# Side-chain swaps in a minibinder against an Aspergillus glyoxalase family protein

The target was a glyoxalase family protein from Aspergillus. Its binding site lay mainly on beta strands and the loops beside them.

Target sequence: MSLSNIAHISISAPREQFDSVVGWYKAALAPFKYRELRRIPKAVGLGSELPDLWVVQDDVPTQQRLHFALMAPDHATVDAFYQAAIAAGGIDSGPPEIHPQYDENSYSAFVLDPLGNYIEAVRHLSHY

Starting minibinder, 89 residues: DDDDDAEFEKILENPEVVELKPPDGKGTVPFDPSNGVAAINESPDADPEEFRRYIRRLVAFLERNLDRFGKFAPFVRSFIAFLKRYLAQ

Backbone model:
């Protein structure tokens, strides 16, 4: 699989958590139309059109420190992400709202994945 | 070296897909305005203070040059906000 732009995100999961982490991302990112697009030994590619998020089985324990944000087309997608991610077992790190301490023009929600990575959905308030 | 903004200037020249790397290579910071994805992938063996210093330099560069991004300014503003959220952790 060629990722011509190299702008992809890789999540390293231990063998014993690999399947549950894949399941979490499928549930949490379903509001963004993310689905499993590719599967190879020890890795699953998720995305809406191209596999731009990979969950990779890691045989050596690692402490990945990943923070990524997905741009939502509307508030409802941010809300749906938050609800789905929490329902799937993610940890609440910021309910959907404007967070003026960071950005007064963004509606966002934050959840930790099962591995402790920081996942954000954000809608930019392009109009007043 | 660490004070060199030359790599960041690539964003101004062609603000399409840019994969930024700190000088020690211990992580990646992809920016892709066409896909609406922003990420920080800090390597497990990165020095956290060095990595955060790199991110602060990037923020300073982007803020200083925000008016030079033209039609990409909204995406750059959102990227700055994302980086600041990371730094606030």

All structures and changes in binding described here were computed from modelled complexes, and none was measured.

At the start, the binder's third strand paired with the target through backbone hydrogen bonds, from binder Gly36, Ala38, Ile40 and Glu42 to target Met71, Ala69, His67 and Arg65, respectively. The binder's third helix lay over part of the same stretch and reached target Tyr102, Phe110 and Glu120. This design was the first lead.

## Step 1: E42D and Y86T

This pair was predicted to be damaging. Binder Glu42 had formed a salt bridge with target Arg65, and binder Tyr86 had rested on target His67. Shorter side chains may have fallen short of those partners, but the variant could not be placed reliably.

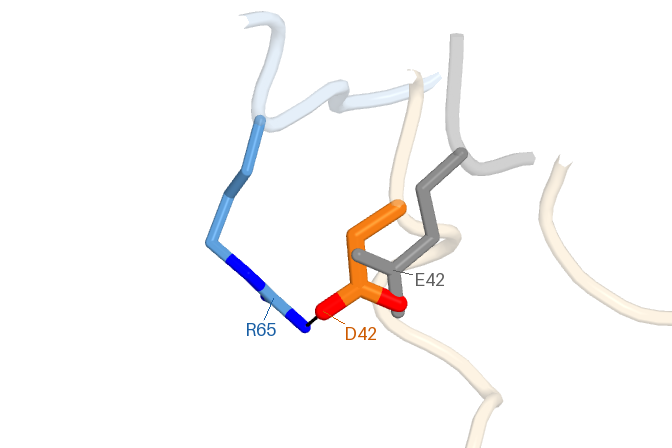
E42D beside target Arg65, with the old side chain gray, the new one orange and target residues blue. In every panel, a dashed line is a polar contact in that particular model; the text goes by what most predictions agree on, which may be fewer bonds.

## Step 2: N41D

With N41D, predicted affinity was much lower. Binder Asn41 had hydrogen-bonded to target Gln64 and leaned on Leu66, whereas the variant had no dependable binding geometry. Aspartate has nearly the same shape, so the likely cost was the added charge or the lost hydrogen-bond donor.

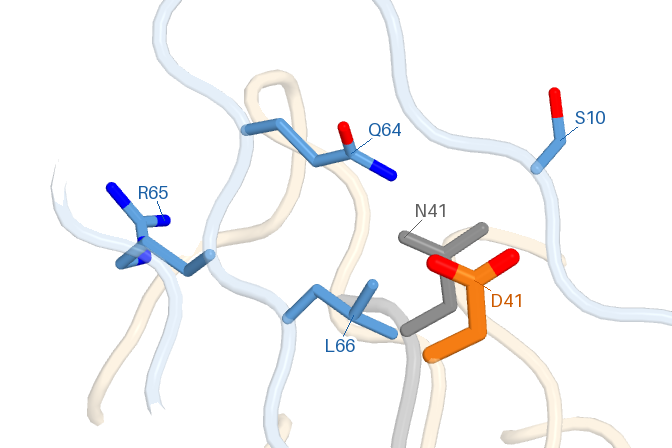
N41D overlaid on the earlier pose, near target Gln64, Arg65 and Leu66.

## Step 3: E42D and F82H

This variant was predicted to bind far worse, and its position on the target was uncertain. Binder Phe82 had covered target His67, Phe68 and Ala69, a patch that smaller, more polar histidine may suit poorly. E42D again shortened the partner of target Arg65, so neither swap was isolated.

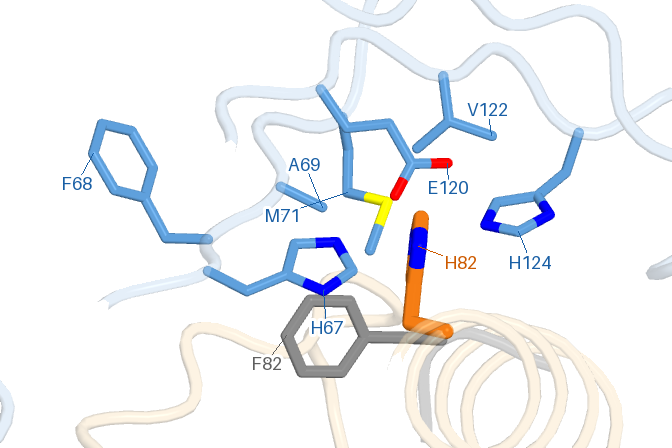
F82H overlaid on the earlier pose, near target His67, Phe68 and Ala69.

## Step 4: N35R

N35R was predicted to be advantageous and gave the new lead. In its loop, binder Asn35 had made no lasting contact, while arginine just reached target Asp52, suggesting a charge attraction. Binder Val37 also gained packing against target Phe68, and binder Phe75 against target Met71.

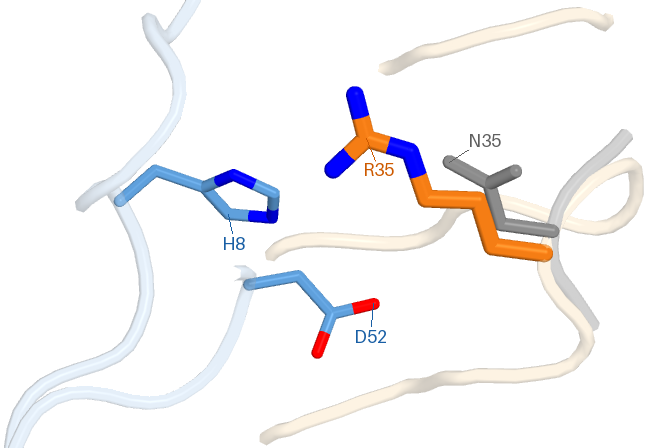
N35R with target His8 and Asp52.

## Step 5: E19F and N41D

Predicted affinity for this pair was far lower than for the current lead. Binder Glu19 had only grazed target His8, while binder Asn41 had bonded to target Gln64. No trustworthy complex emerged. Given step 2, N41D could have been enough, leaving the effect of E19F unknown.

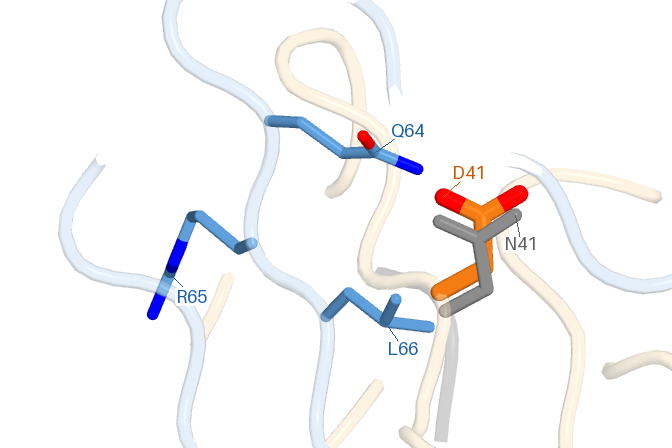
N41D overlaid on the earlier pose, beside target Gln64, Arg65 and Leu66.

## Step 6: A39S and P74G

These swaps were predicted to be damaging. Binder Ser39 kept alanine's contacts with target Ile9 and Phe68, and binder Gly74 brushed target His127 and Tyr128, where proline had made no steady contact. The contacts did not explain the loss, though a hydroxyl in a nonpolar spot or a looser helix might.

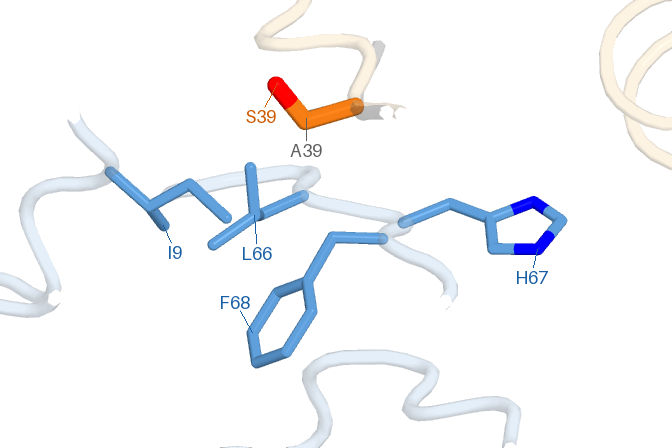
A39S against target Ile9 and Phe68.

## Step 7: V17I and R85K

Together, V17I and R85K were predicted to bind much worse. Binder Val17 had skimmed target Leu3, and binder Arg85 had lain against target Tyr102 and Phe110. Lysine keeps the charge but lacks the flat guanidinium group that suits aromatic rings. With paired swaps and no reliable placement, that explanation stayed tentative.

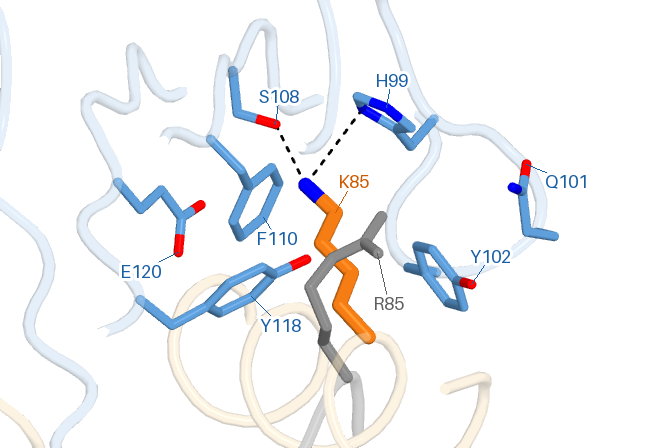
R85K among target Tyr102, Phe110 and Glu120.

## Step 8: G36F and F75E

This combination was predicted to be severely damaging, and its binding mode was unresolved. Both binder positions had engaged target Met71, Gly36 through its backbone and Phe75 through packing. A ring at 36 may have crowded the strand pairing, and a carboxylate at 75 may have suited methionine poorly.

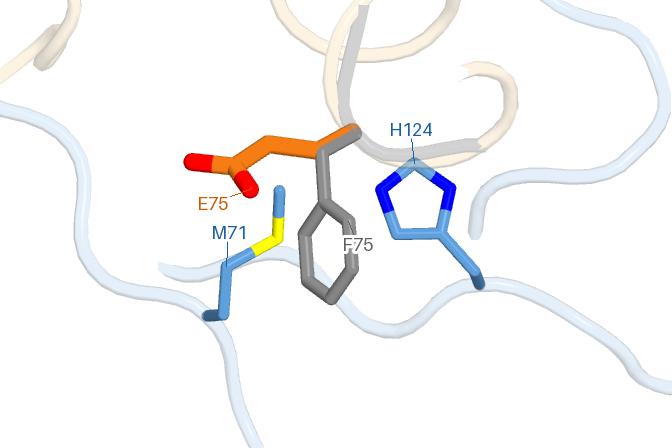
F75E overlaid on the earlier pose, near target Met71 and His124.

## Step 9: V37M

V37M left predicted affinity much lower. Binder Val37, in the pairing strand, had nestled against target Phe68 and Leu70. Methionine is longer and more flexible, but without a credible model of the complex, no new contacts could explain the drop.

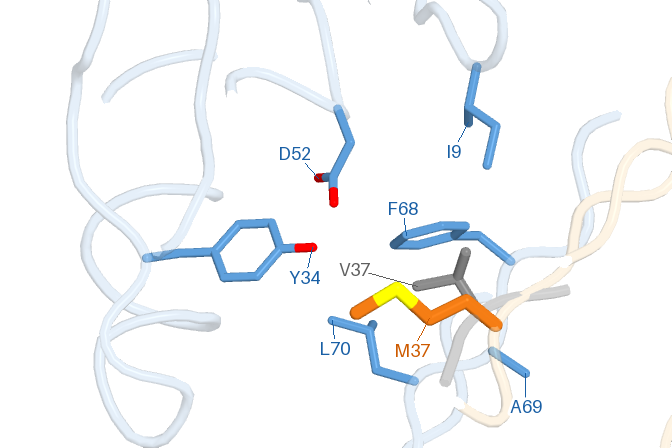
V37M overlaid on the earlier pose, near target Ile9, Phe68 and Leu70.

## Step 10: V37L

The V37L variant was predicted to bind far worse and could not be positioned with confidence. Leucine branches farther from the backbone than valine, and in this lead it may have fitted less well against target Phe68 and Leu70. Being nonpolar was apparently not sufficient.

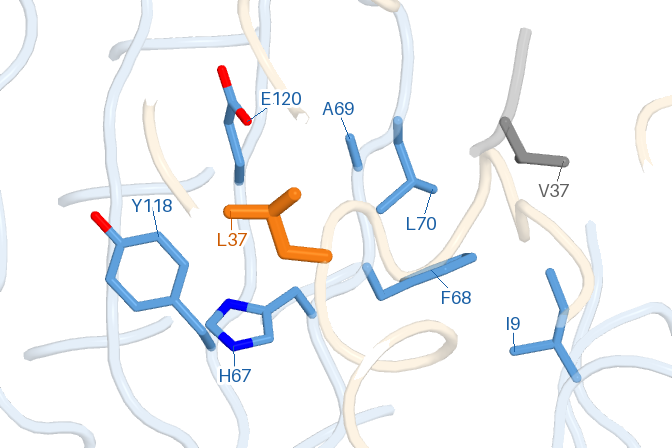
V37L overlaid on the earlier pose, near target Ile9, Phe68 and Leu70.

## Step 11: D1S and A38M

Predicted affinity was higher with these swaps, and both joined N35R in the current lead. Binder Met38 kept the backbone bond to target Ala69 and added packing on Met71. Binder position 1 made no steady contact either way, so A38M was the likelier contributor, though it was not tested alone.

Elsewhere, binder Gln89 gained a hydrogen bond to target His67, while binder Asn41 and Phe75 lost their packing on target Leu66 and Met71, respectively.

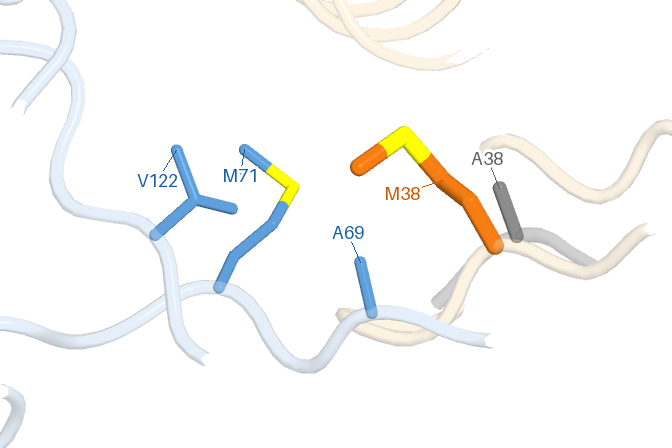
A38M with target Ala69, Met71 and Val122.

## Step 12: S78E

S78E was predicted to be advantageous and was carried forward. On the binder's third helix, Ser78 had scarcely reached target Met71 and His124. Glutamate lay against target Met71 and Val122 and hydrogen-bonded to Ser106 and His124, which seemingly outweighed the nearby negative charges of target Asp103 and Glu120.

Binder Pro30, Asn41 and Ser43 also gained contacts with target Ile9, Leu66 and Arg65, respectively, while binder Gln89 let go of target His67 and Tyr118.

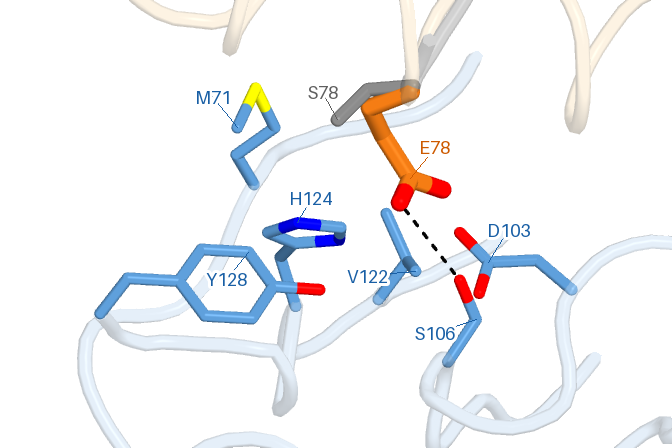
S78E among target Met71, Asp103, Ser106, Val122 and His124.

## Step 13: D32I and P44H

This pair was predicted to be strongly damaging, with no well-defined complex. Binder Asp32 had lightly touched target Ile6, and binder Pro44 had sat against target Gln63. Losing proline may have loosened the loop after the pairing strand, but D32I could also have been responsible.

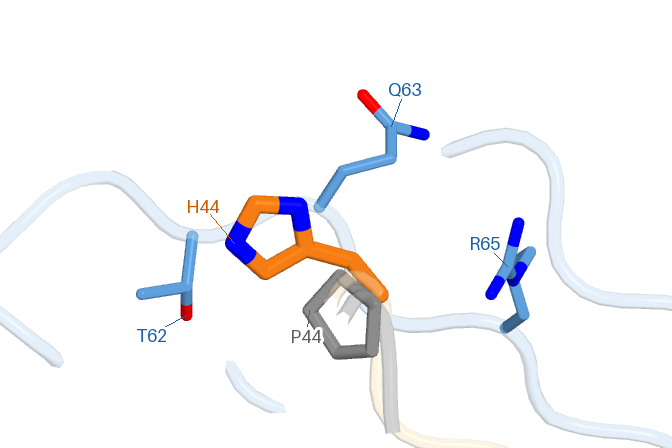
P44H overlaid on the earlier pose, near target Thr62, Gln63 and Arg65.

## Step 14: A39G

With A39G, the design was predicted to bind much worse. Binder Ala39 had packed against target Ile9 and Phe68, whereas glycine only grazed His67 and Phe68. Binder Val17, Val37 and Ser43 lost contacts too. Removing the methyl group probably left a gap and made the strand more flexible.

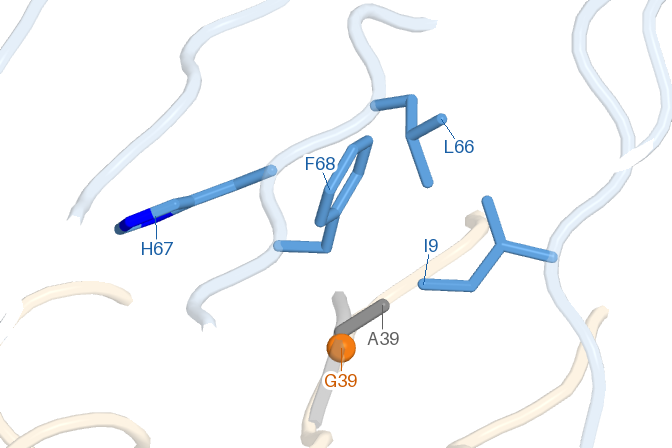
A39G beside target Ile9, His67 and Phe68.

## Step 15: V37I

V37I was predicted to be tolerated, with about the same modelled affinity, and was not kept. Binder Ile37 held on to target Phe68 and Leu70 and reached Asp52, while binder Ser43 lost its backbone hydrogen bond to target Arg65. Isoleucine's resemblance to valine may have preserved the fit.

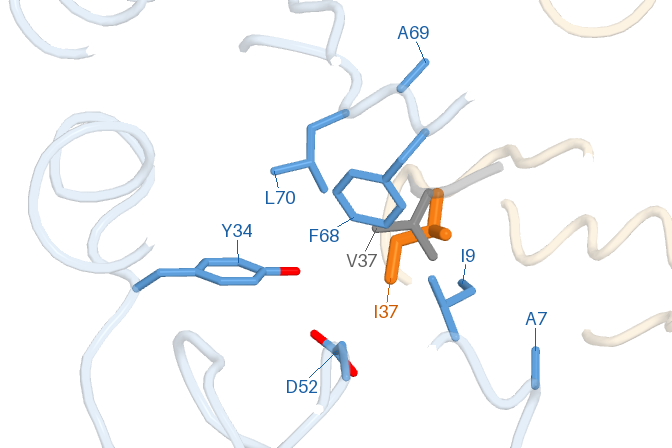
V37I with target Asp52, Phe68 and Leu70.

## Step 16: E19S and R85Y

Predicted affinity was lower for this pair. Binder Tyr85 still lay against target Tyr102 and Phe110, adding packing on Tyr118 and a hydrogen bond to Ser93, but arginine's salt bridge to target Glu120 was gone. That loss may have outweighed these gains and new packing by binder Ala81, Phe82 and Gln89. However, E19S also removed a faint contact with target His8, so the cause was not isolated.

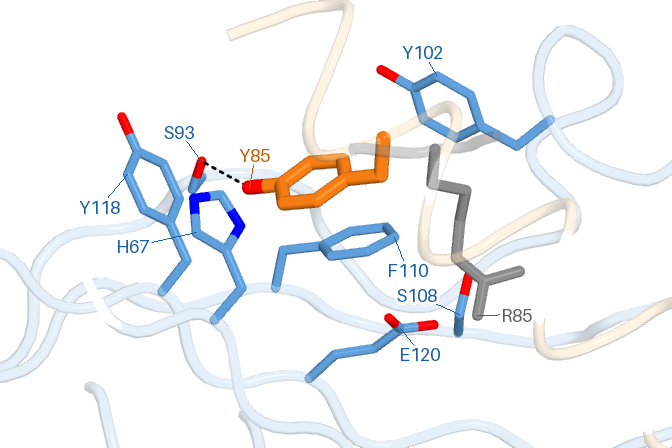
R85Y among target Ser93, Tyr102, Phe110, Tyr118 and Glu120.

## Step 17: T28S and V37M

This variant was predicted to bind better and became the current lead. Binder Met37 retained valine's contacts with target Phe68 and Leu70 and extended to Ile9 and Asp52. Binder position 28 had no steady contact before or after, and binder Ser43 lost its bond to target Arg65.

V37M alone had been predicted to be very damaging in step 9. Its effect therefore seemed to depend on context, whether the accompanying T28S or the swaps adopted in between (D1S, A38M and S78E).

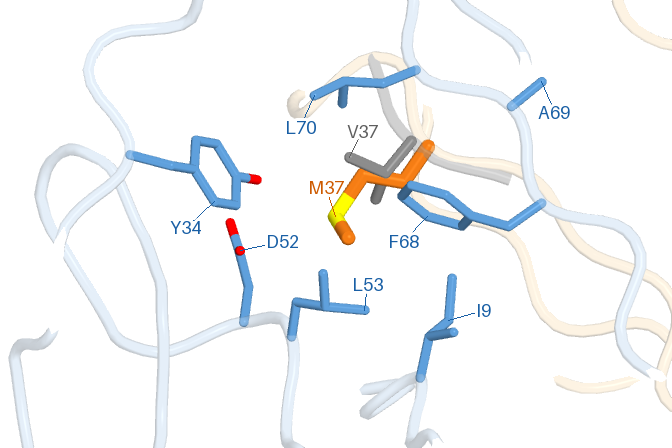
V37M with target Ile9, Asp52, Phe68 and Leu70.

## Step 18: P74I and F82L

These swaps were predicted to be highly damaging and left the binder's placement in doubt. Binder Pro74 had made no lasting contact, while binder Phe82 had rested on target His67 and Ala69. As in step 3, losing the phenyl ring was a plausible cause, although a change to the helix at 74 could have contributed.

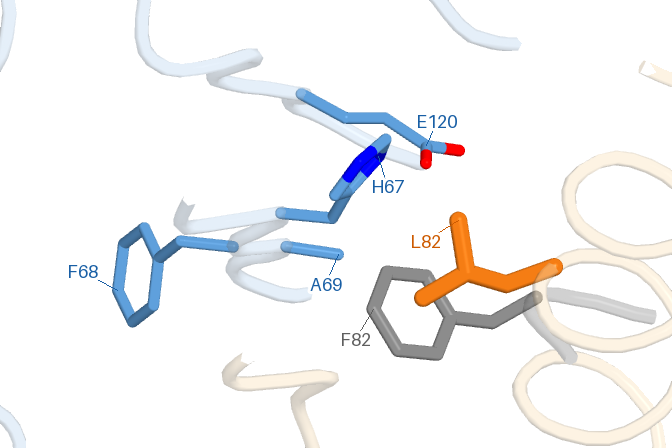
F82L overlaid on the earlier pose, near target His67, Phe68 and Ala69.

## Step 19: M38I

M38I gave much lower predicted affinity. Binder Ile38 kept the backbone bond to target Ala69 and the contact with Met71, but no longer packed against Ala69. Binder Glu78 lost its bond to target Ser106, binder Pro30 left target Ile9, and binder Met37 shifted from target Asp52 to Tyr34, although binder Phe82 gained target Phe68. The shorter, branched side chain may have changed how the whole binder was seated.

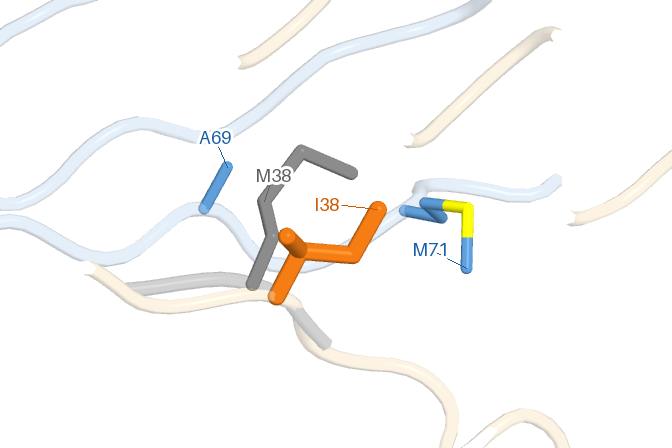
M38I beside target Ala69 and Met71.

## The final design

The best design came from step 17 and carried D1S, T28S, N35R, V37M, A38M and S78E. It was predicted to bind far better than the starting design, with a confidently modelled interface.

Final sequence: SDDDDAEFEKILENPEVVELKPPDGKGSVPFDPSRGMMAINESPDADPEEFRRYIRRLVAFLERNLDRFGKFAPFVREFIAFLKRYLAQ

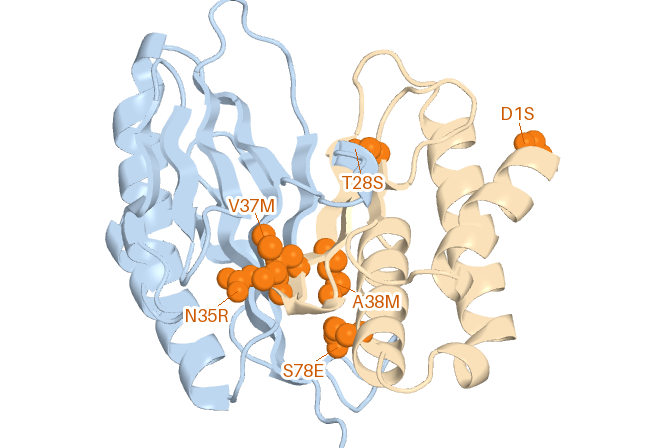
The final complex, with the target pale blue, the binder pale orange and side chains that differ from the start as orange spheres.

## What this target wants from a binder

The predictions favored a binder strand, residues 36 to 42, paired with target Arg65 to Met71 and supported by a helix. Single swaps gave the clearest preferences on the binder: arginine at 35 near target Asp52, methionine over isoleucine at 38, alanine over glycine at 39, neutral asparagine at 41, and glutamate at 78 reaching target Ser106. Position 37 suited a nonpolar side chain against target Phe68 and Leu70, with valine and isoleucine comparable and methionine favored only in the later context.

Paired swaps suggested, less firmly, keeping binder Gly36, Pro44 and Pro74, the aromatic rings at 75, 82 and 86, and Glu42 and Arg85 opposite target Arg65 and Glu120. The predictions argued against a negative charge at 41, glycine at 39, isoleucine at 38 and, where it was tried, leucine at 37. Along the pairing strand, even chemically similar side chains could carry a large predicted cost.